The target is an Activator of Hsp90 ATPase 1 family protein from Micrococcales, or possibly one domain of it: MPTYDVAVARLVEAPVGRVWAAWTTPEDLRAWWGPTGFTCPRAEVDLRVGGRIAVTMRAPQEWGGFEQHSAWTIIEASAPTLLRYVFRFTDADGWAITPAQAGIPAEGVPDEGRHEVLLTDLGDGRTELRMTEHGYTTTDARDMSRTGLEQCLDKLTALVETGRAERPAGAA

The starting binder is an antibody Fv: VH: QITLKESGPTLVKPTQTLTLTCTFSGFSSKYPGVILSWIRQPPGKALEWLASIGHKDHKNYNPSLKSRLTVTKDTSKNQVVLTMTNMDPVDTATYYCARAYFLAFGYWGQGTLVTVSS VL: DIQMTQSPSSLSTSVGDRVTITCRASQDVSVMLAWYQQKPGKAPKLLIYDAKHLFSGVASRFSGSGSGTDFTFTISSLQPEDVATYFCQQARKLPYTFGQGTKLEIK

The two are predicted to dock like this:
């Protein structure tokens, strides 16, 4: 069965170590995970092979305030340049669920997807970020996931180019 | 494949209660992220959002019509039902059922024209 | 309620021309703005959500931009099948509200 990959590349005006921290630090994940308009109320990180990153995104209250959970089971973590993991949707308790049970348009979305984050140090305080997601079996599913990823990466870029890793969350 | 279809009366008299049913397929309304909405369009006029219903029956109504609207769902039948009381000729419109996609209405039924006339 | 004002209300142009439609919100909607196409007798079709993102299957000649209160929808090269009415819609605050529409015709 043919598959269609998500492949996104970004130039990020931040050092590779800072971009790595954004992917691997619970406080940073809570600042950027989720597409436009979503927040990330929970993030947990166990950064080792066989460990997992668990994140929750929450819709705006106007759109029902629903939450979606995922767990990223780490296959490889070579700091600060490579993070490779298997993505699954989960329920609130961390048990695996199908994409349909997560409430997305599920046709063509795999139950498990291999994801890869590659960071290349450009040597001048900039980083090339490459993100790949494998396993989509329809172009509609691939396109939906690409857009969600691009929206997340817009927030990541804004965080690491203008924010600090220790900036207080949720200041009134 | 996601599909939605509106059904119900095409003609109602002033003061009557309108009941419309949206029957959908390709997804279940019990899961997070599934939001179904009713949106109407009077002939030649802008679309007007009426109501939305999400999982666990979270509901939102257009405040200008809230006293007249009820939205419910039957997850086992893949149906969402809109009830609108005290119909008036100004309520003549095509009524659509839609499902959310991100923060927009991504999937629409074909619509059903409801005429309110004596 | 947030009012959505489109400009122009109608326009007539030639195949291959660049088409620009604007939408202004009476309050800040961030990037939470969608664009729809509607042909006579048919349901709206989502083209663009969150100001700039194409819905799946939508041709790349369609694009959107803007944030806050001012938004632009563009068809880079008008095709005959693009004859329709186009609507913006804000998604930030209830009630969700739609623009009055822009009717696009070919000369």
């Amino acid at each position: 069965m043919p598959t269609y990959d998500v492949a996104v590349a970004r130039l990020v005006e931040a050092p590779v170590g800072r971009v790595w921290a954004a992917w691997t630090t619970p406080e940073d994940l809570r600042a950027w995970w989720g597409p436009t308009g979503f927040t990330c109320p929970r993030a947990e990180v166990d950064l080792r092979v066989g460990g997992r990153i668990a994140v929750t995104m929450r819709a705006p209250q106007e759109w029902g305030g629903f939450e979606q959970h995922s767990a990223w089971t780490i296959i490889e973590a070579s700091a600060p340049t490579l993070l490779r993991y298997v993505f699954r949707f989960t329920d609130a308790d961390g048990w695996a669920i199908t994409p349909a049970q997560a409430g997305i348009p599920a046709e063509g979305v795999p139950d498990e997807g291999r994801h890869e984050v590659l960071l290349t140090d450009l040597g001048d305080g900039r980083t090339e970020l490459r993100m790949t997601e494998h396993g989509y079996t329809t172009t509609d599913a691939r396109d939906m996931s690409r857009t969600g990823l691009e929206q997340c990466l817009d927030k990541l870029t804004a965080l690491v180019e203008t924010g600090r890793a220790e900036r207080p969350a949720g200041a009134a | 494949q996601i599909t939605l279809k509106e059904s119900g009366p095409t003609l109602v008299k002033p003061t009557q209660t309108l009941t419309l049913t949206c029957t959908f397929s390709g997804f279940s309304s019990k899961y997070p992220g599934v939001i179904l909405s009713w949106i109407r369009q009077p002939p030649g006029k802008a679309l007007e959002w009426l109501a939305s219903i999400g999982h666990k029956d979270h509901k939102n109504y257009n405040p200008s019509l809230k006293s007249r609207l009820t939205v419910t769902k039957d997850t086992s039948k893949n149906q969402v039902v809109l009830t609108m009381t005290n119909m008036d000729p100004v309520d003549t419109a095509t009524y659509y059922c839609a499902r959310a996609y991100f923060l927009a209405f991504g999937y629409w039924g074909q619509g059903t024209l409801v005429t309110v006339s004596s | 309620d947030i009012q959505m004002t489109q400009s122009p209300s109608s326009l007539s142009t030639s195949v291959g021309d660049r088409v620009t439609i604007t939408c202004r919100a009476s309050q800040d909607v961030s990037v939470m703005l969608a664009w729809y196409q509607q042909k006579p007798g048919k349901a709206p079709k989502l083209l663009i959500y969150d100001a700039k993102h194409l819905f799946s299957g939508v041709a790349s000649r369609f694009s959107g931009s803007g944030s806050g209160t001012d938004f632009t929808f563009t068809i880079s090269s008008l095709q005959p099948e693009d004859v329709a009415t186009y609507f913006c819609q804000q998604a930030r605050k209830l009630p969700y509200t739609f623009g009055q529409g822009t009717k696009l015709e070919i000369k």

HC and LC mark the binder's heavy and light chains, each numbered sequentially. All structures and outcomes here are computed predictions, with no experiment behind them.

The site spans several target loops and a helix. Target Trp63 and Phe66 offer aromatic surfaces to the antibody's loops, while the target stretch from Ala100 to Pro105 lies beside CDR-H1. The helix bearing target Met144, Thr147 and Gln151 faces CDR-H3 and CDR-L2. Each step is compared with the best design so far, called the reference.

## Step 1: HC Pro32Ala

HC Pro32Ala, in CDR-H1, scores above the starting design and becomes the reference. Alanine keeps proline's contact with target Phe66 but loses its backbone hydrogen bond to target Gly103. HC Val34 also leaves that glycine, while HC Arg99 gains contact with target Pro105. These changes do not clearly explain the gain; removing the proline ring may let the loop settle more comfortably.

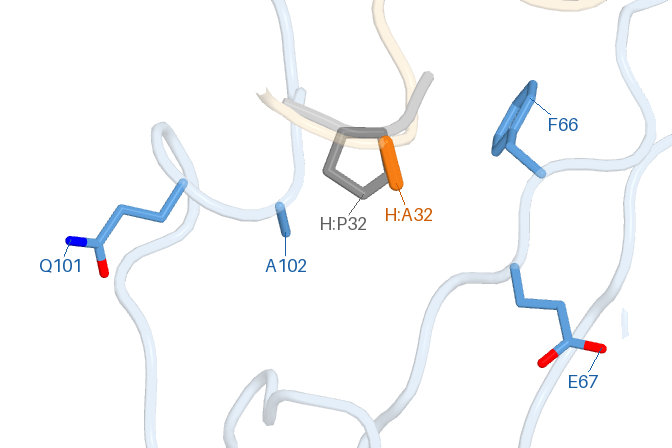
HC Pro32Ala, with the old side chain in gray, the new one in orange, and target Phe66, Glu67, Gln101 and Ala102 in blue. Here and below, any dashes link polar atoms that lie close in one sampled model; the text goes by what most predictions agree on, which may be fewer bonds.

## Step 2: HC Gly33Phe

With HC Gly33Phe, the design is more likely to bind, by the model, and the mutation is kept. Glycine only grazes the target, whereas the ring lies against target Phe38, Met57, Phe66, Gln68, Gly103 and Ile104, and the backbone hydrogen-bonds to Gly103. Phenylalanine probably fills a largely hydrophobic pocket. The pose also shifts, bringing HC Tyr31 onto target Gly103, Ile104 and Pro105.

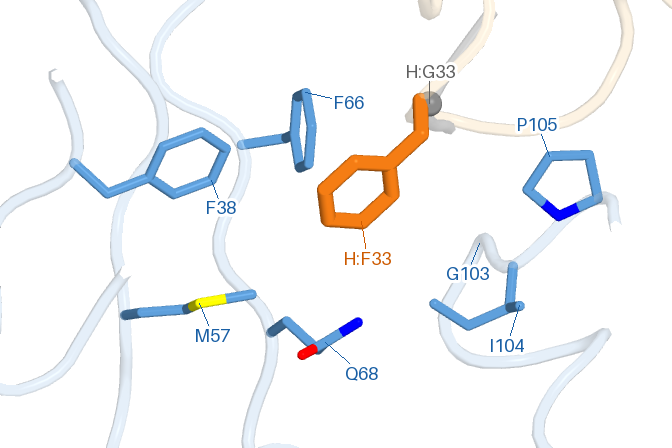
HC Gly33Phe, with the old binder laid onto the new pose, among target Phe38, Met57, Phe66, Gln68, Gly103, Ile104 and Pro105.

## Step 3: HC Phe102Leu

HC Phe102Leu, in CDR-H3, is inferior by the score, so phenylalanine stays. Its ring spans target Pro35 and the helix residues Met144, Thr147 and Gly148. Leucine holds Pro35 and reaches target Gln151, but gives up the rest. Glycine leaves a flat patch on a helix, which a ring plausibly covers better than a branched side chain.

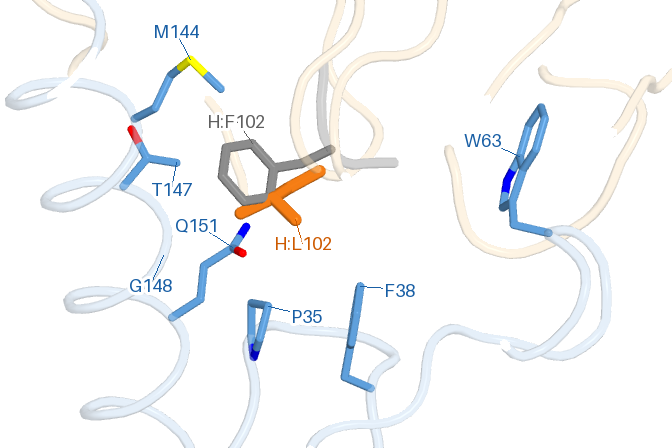
HC Phe102Leu beside target Pro35, Met144, Thr147, Gly148 and Gln151.

## Step 4: HC Tyr31Asp

HC Tyr31Asp scores far below the reference and is dropped. Tyrosine rests along target Ala100, Gly103, Ile104 and Pro105, while aspartate reaches only Gly103 and Ile104. The likely costs are lost nonpolar contact and a carboxylate partly removed from water with no charged partner.

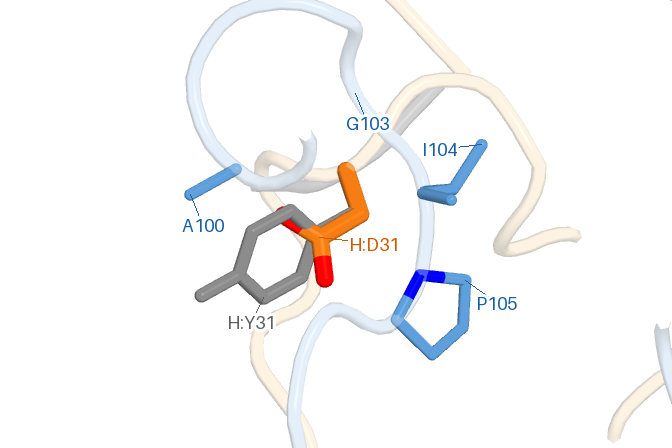
HC Tyr31Asp against target Ala100, Gly103, Ile104 and Pro105.

## Step 5: HC Tyr31Leu and Phe33Tyr

Together, HC Tyr31Leu and Phe33Tyr make the design far less likely to bind, by the model, and neither is kept. HC Leu31 retains target Gly103 and Pro105 but loses Ala100 and Ile104. HC Tyr33 hydrogen-bonds to target Gln68 and trades Met57 for Pro105. Farther away, HC Tyr101 and LC His53 lose hydrogen bonds to target Thr147 and Asp154, respectively. Losing the ring at HC 31 echoes step 4, but either mutation could be responsible.

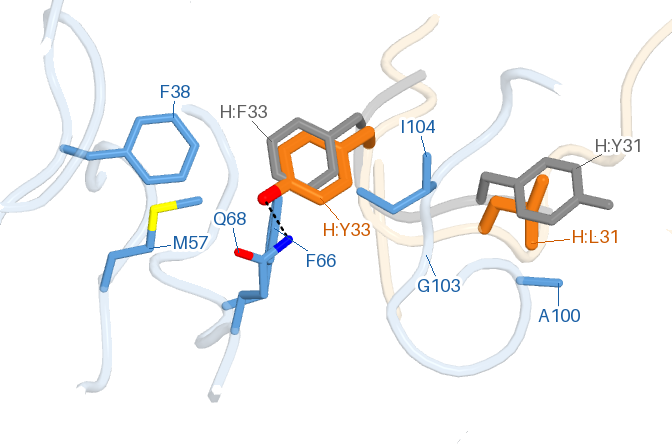
HC Tyr31Leu and Phe33Tyr with target Phe38, Met57, Phe66, Gln68, Ala100, Gly103 and Ile104.

## Step 6: HC Arg99Glu

HC Arg99Glu, at the base of CDR-H3, is far inferior by the score and is discarded. Arginine only brushes target Pro105, yet the glutamate variant cannot be placed on the target with confidence. Reversing the charge might disturb the antibody's loops or repel acidic target residues, but there are no reliable contacts to judge by.

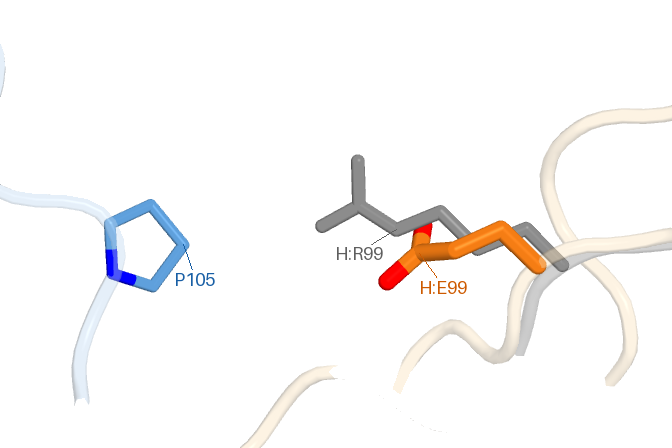
HC Arg99Glu near target Pro105.

## Step 7: HC Arg99Trp and Phe102Tyr

The pair HC Arg99Trp and Phe102Tyr scores below the reference, which stands. Tryptophan makes fuller contact than arginine, lying against target Pro105 and Met144. HC Tyr102 keeps target Pro35, Thr147 and Gly148 and exchanges Met144 for Gln151. Hydrogen bonds from HC His58 to the target Gln61 backbone and from HC Tyr101 to target Thr147 disappear. Those losses may outweigh the added packing, though the two mutations cannot be separated.

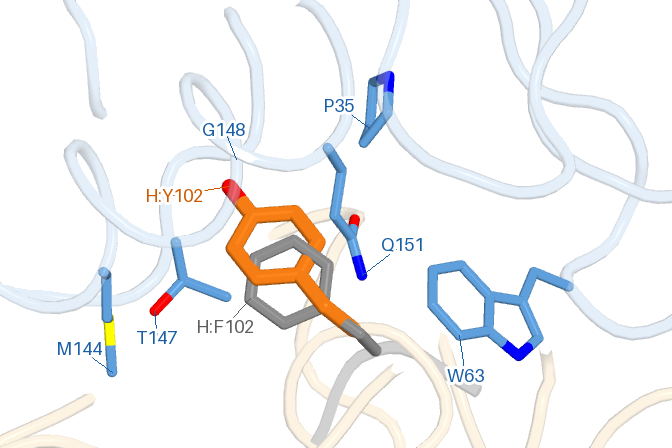
HC Phe102Tyr beside target Pro35, Trp63, Met144, Thr147, Gly148 and Gln151.

## Step 8: HC His55Leu

By the model, HC His55Leu in CDR-H2 leaves the design much less likely to bind, and histidine is retained. Both side chains merely skim target Phe66. The backbone hydrogen bond to target Gly103 moves from HC Phe33 to HC Ala32, and LC Asp50 gains a hydrogen bond to target Gln151. These contacts do not explain so large a drop.

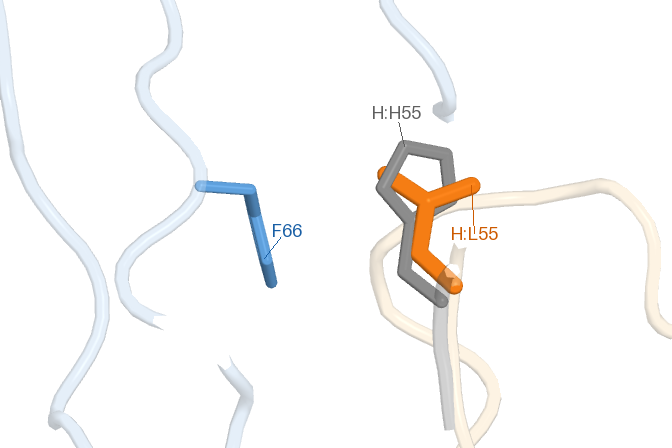
HC His55Leu near target Phe66.

## Step 9: HC Arg99Phe

HC Arg99Phe scores below the reference and is set aside. In place of arginine's glancing contact with target Pro105, the ring settles on target Met144. The pose shifts: CDR-H2 gains contacts with target Glu62 and Trp63, but HC Tyr31 loses target Ile104 and Pro105. The new packing seems to come at the expense of CDR-H1.

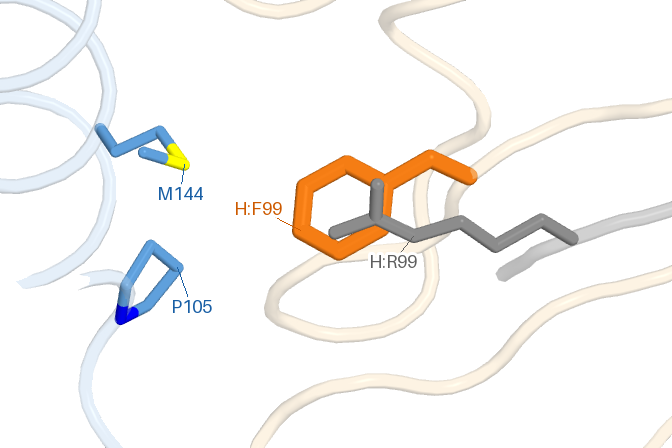
HC Arg99Phe with target Pro105 and Met144.

## Step 10: HC Phe33Trp and Ile35Val

Combining HC Phe33Trp with Ile35Val gives a design that is superior by the score, and both mutations enter the reference. Tryptophan keeps target Phe38, Phe66 and the backbone bond to Gly103. It gives up Met57 and Ile104, but reaches Trp63 and Pro105 and hydrogen-bonds to Gln68. HC Val35 touches target Trp63 as isoleucine does. HC Ala100 also gains contact with Trp63, and HC Ala32 adds a backbone bond to target Gly103.

An indole offers both a broad face and a hydrogen-bond donor, and the smaller valine may make room for it. Neither mutation is tested alone, so the credit belongs to the pair.

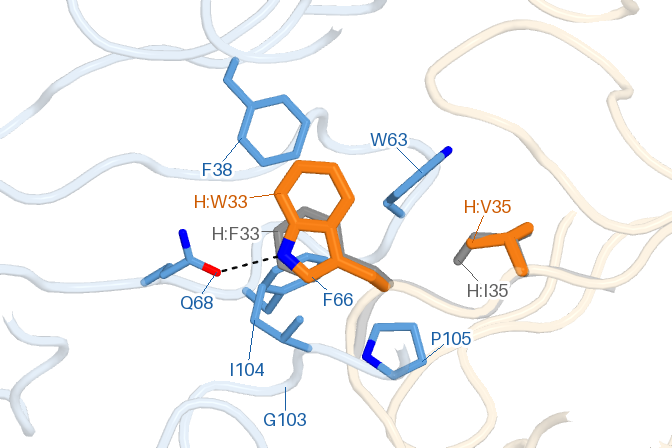
HC Phe33Trp and Ile35Val among target Phe38, Trp63, Phe66, Gln68, Gly103, Ile104 and Pro105.

## Step 11: HC Trp33His and LC Ser30Glu

HC Trp33His with LC Ser30Glu scores far below the new reference, and both are dropped. HC Trp33 sits among the target's aromatic residues, whereas LC Ser30, in CDR-L1, has no lasting target contact. The variant has no dependable pose. A smaller, more polar histidine may underfill the pocket, but the added negative charge could also contribute.

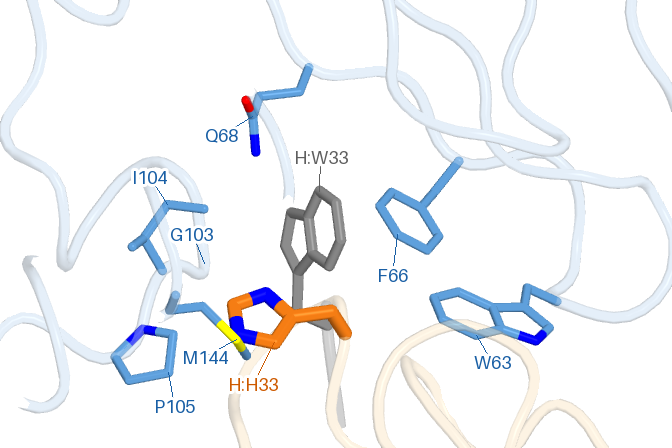
HC Trp33His with target Trp63, Phe66, Gln68, Gly103, Ile104, Pro105 and Met144.

## Step 12: HC Arg99Asn

HC Arg99Asn is inferior by the score, so arginine remains. Its light touch on target Pro105 is lost, and asparagine finds no steady partner on the target. Since acidic, aromatic and neutral polar replacements all fall short, arginine may contribute through its charge or by supporting the loop's shape.

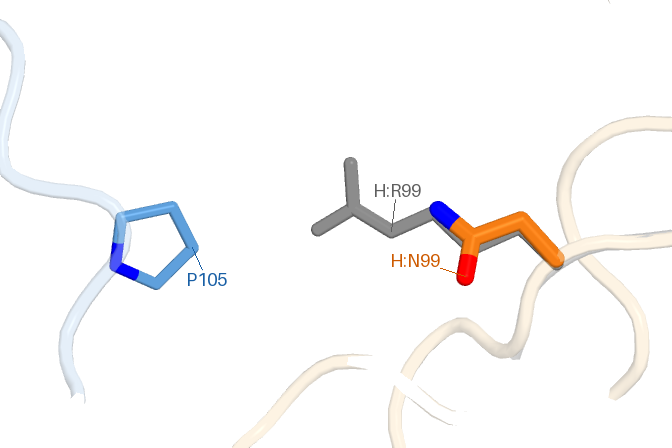
HC Arg99Asn near target Pro105.

## Step 13: HC Tyr31Phe

HC Tyr31Phe scores about level with the reference, which keeps its tyrosine. Both rings cover target Ala100, Gly103, Ile104 and Pro105. Read alongside steps 4 and 5, this suggests that the ring matters and the hydroxyl is dispensable.

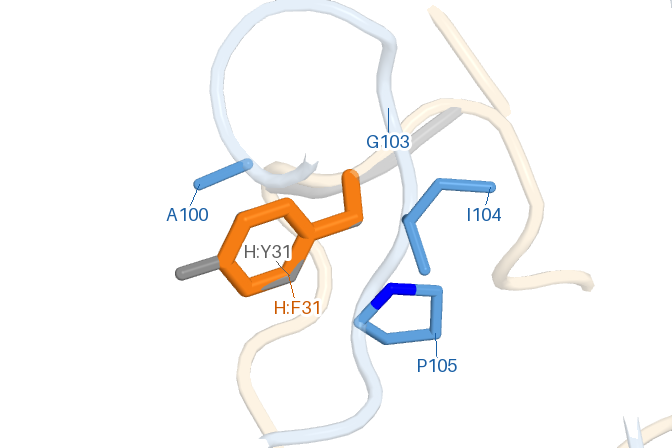
HC Tyr31Phe against target Ala100, Gly103, Ile104 and Pro105.

## Step 14: HC Val34Leu

With HC Val34Leu, the design is far less likely to bind, by the model, and valine stays. Valine rests on target Pro105, while leucine makes no consistent target contact. New contacts from HC Trp33 to target Pro35 and from HC Phe102 to target Gln151 do not compensate. The compact, beta-branched valine may help hold CDR-H1 in shape.

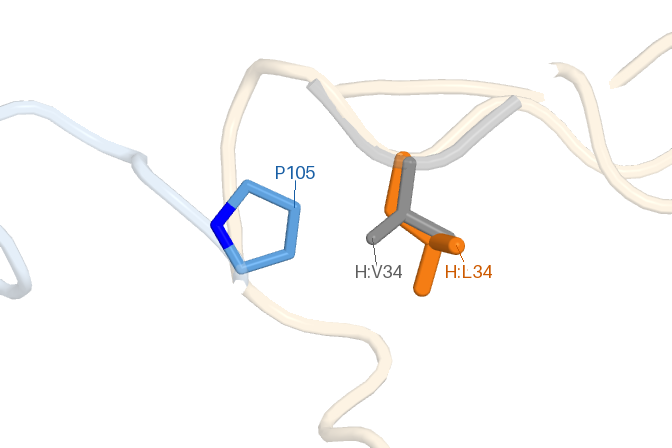
HC Val34Leu near target Pro105.

## The resulting design

The best design carries HC Pro32Ala, Gly33Trp and Ile35Val, scores far above the start, and has a confidently predicted interface: VH: QITLKESGPTLVKPTQTLTLTCTFSGFSSKYAWVVLSWIRQPPGKALEWLASIGHKDHKNYNPSLKSRLTVTKDTSKNQVVLTMTNMDPVDTATYYCARAYFLAFGYWGQGTLVTVSS VL: DIQMTQSPSSLSTSVGDRVTITCRASQDVSVMLAWYQQKPGKAPKLLIYDAKHLFSGVASRFSGSGSGTDFTFTISSLQPEDVATYFCQQARKLPYTFGQGTKLEIK

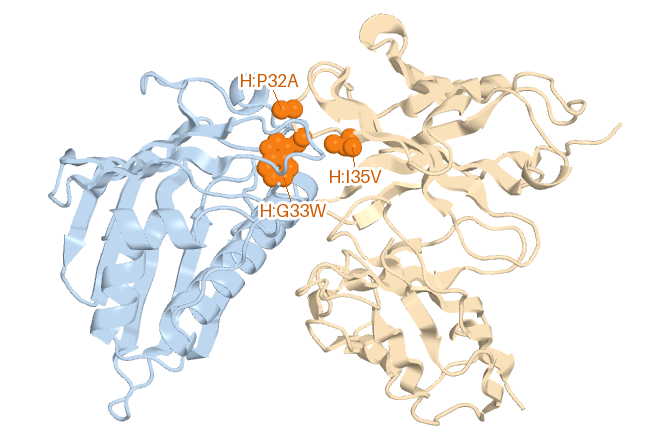
The whole final complex, with the target in pale blue, the binder in pale orange, and side chains that differ from the start as orange spheres.

## What this target wants

The predictions favor aromatic side chains at three positions. HC 31 takes tyrosine or phenylalanine against the target stretch from Ala100 to Pro105. HC 33 takes a large hydrophobic ring beside target Phe38 and Phe66, with tryptophan, paired with HC Val35, scoring best. HC 102 prefers phenylalanine to leucine between target Pro35 and the helix.

Around these, the model favors HC Ala32 and Val34, along with HC His55 and Arg99 despite their slight target contact. The best design also surrounds target Trp63 with nonpolar HC Val35, Ala100 and Leu103. It hydrogen-bonds to target Thr147 through HC Tyr101 and LC Tyr49, and forms a salt bridge from LC Lys52 to target Asp154, although no step tests these polar partners.

The predictions argue against acidic residues at HC 31 or 99, leucine at HC 34 or 55, and trading HC Arg99 for a ring, even one that adds contact with the target.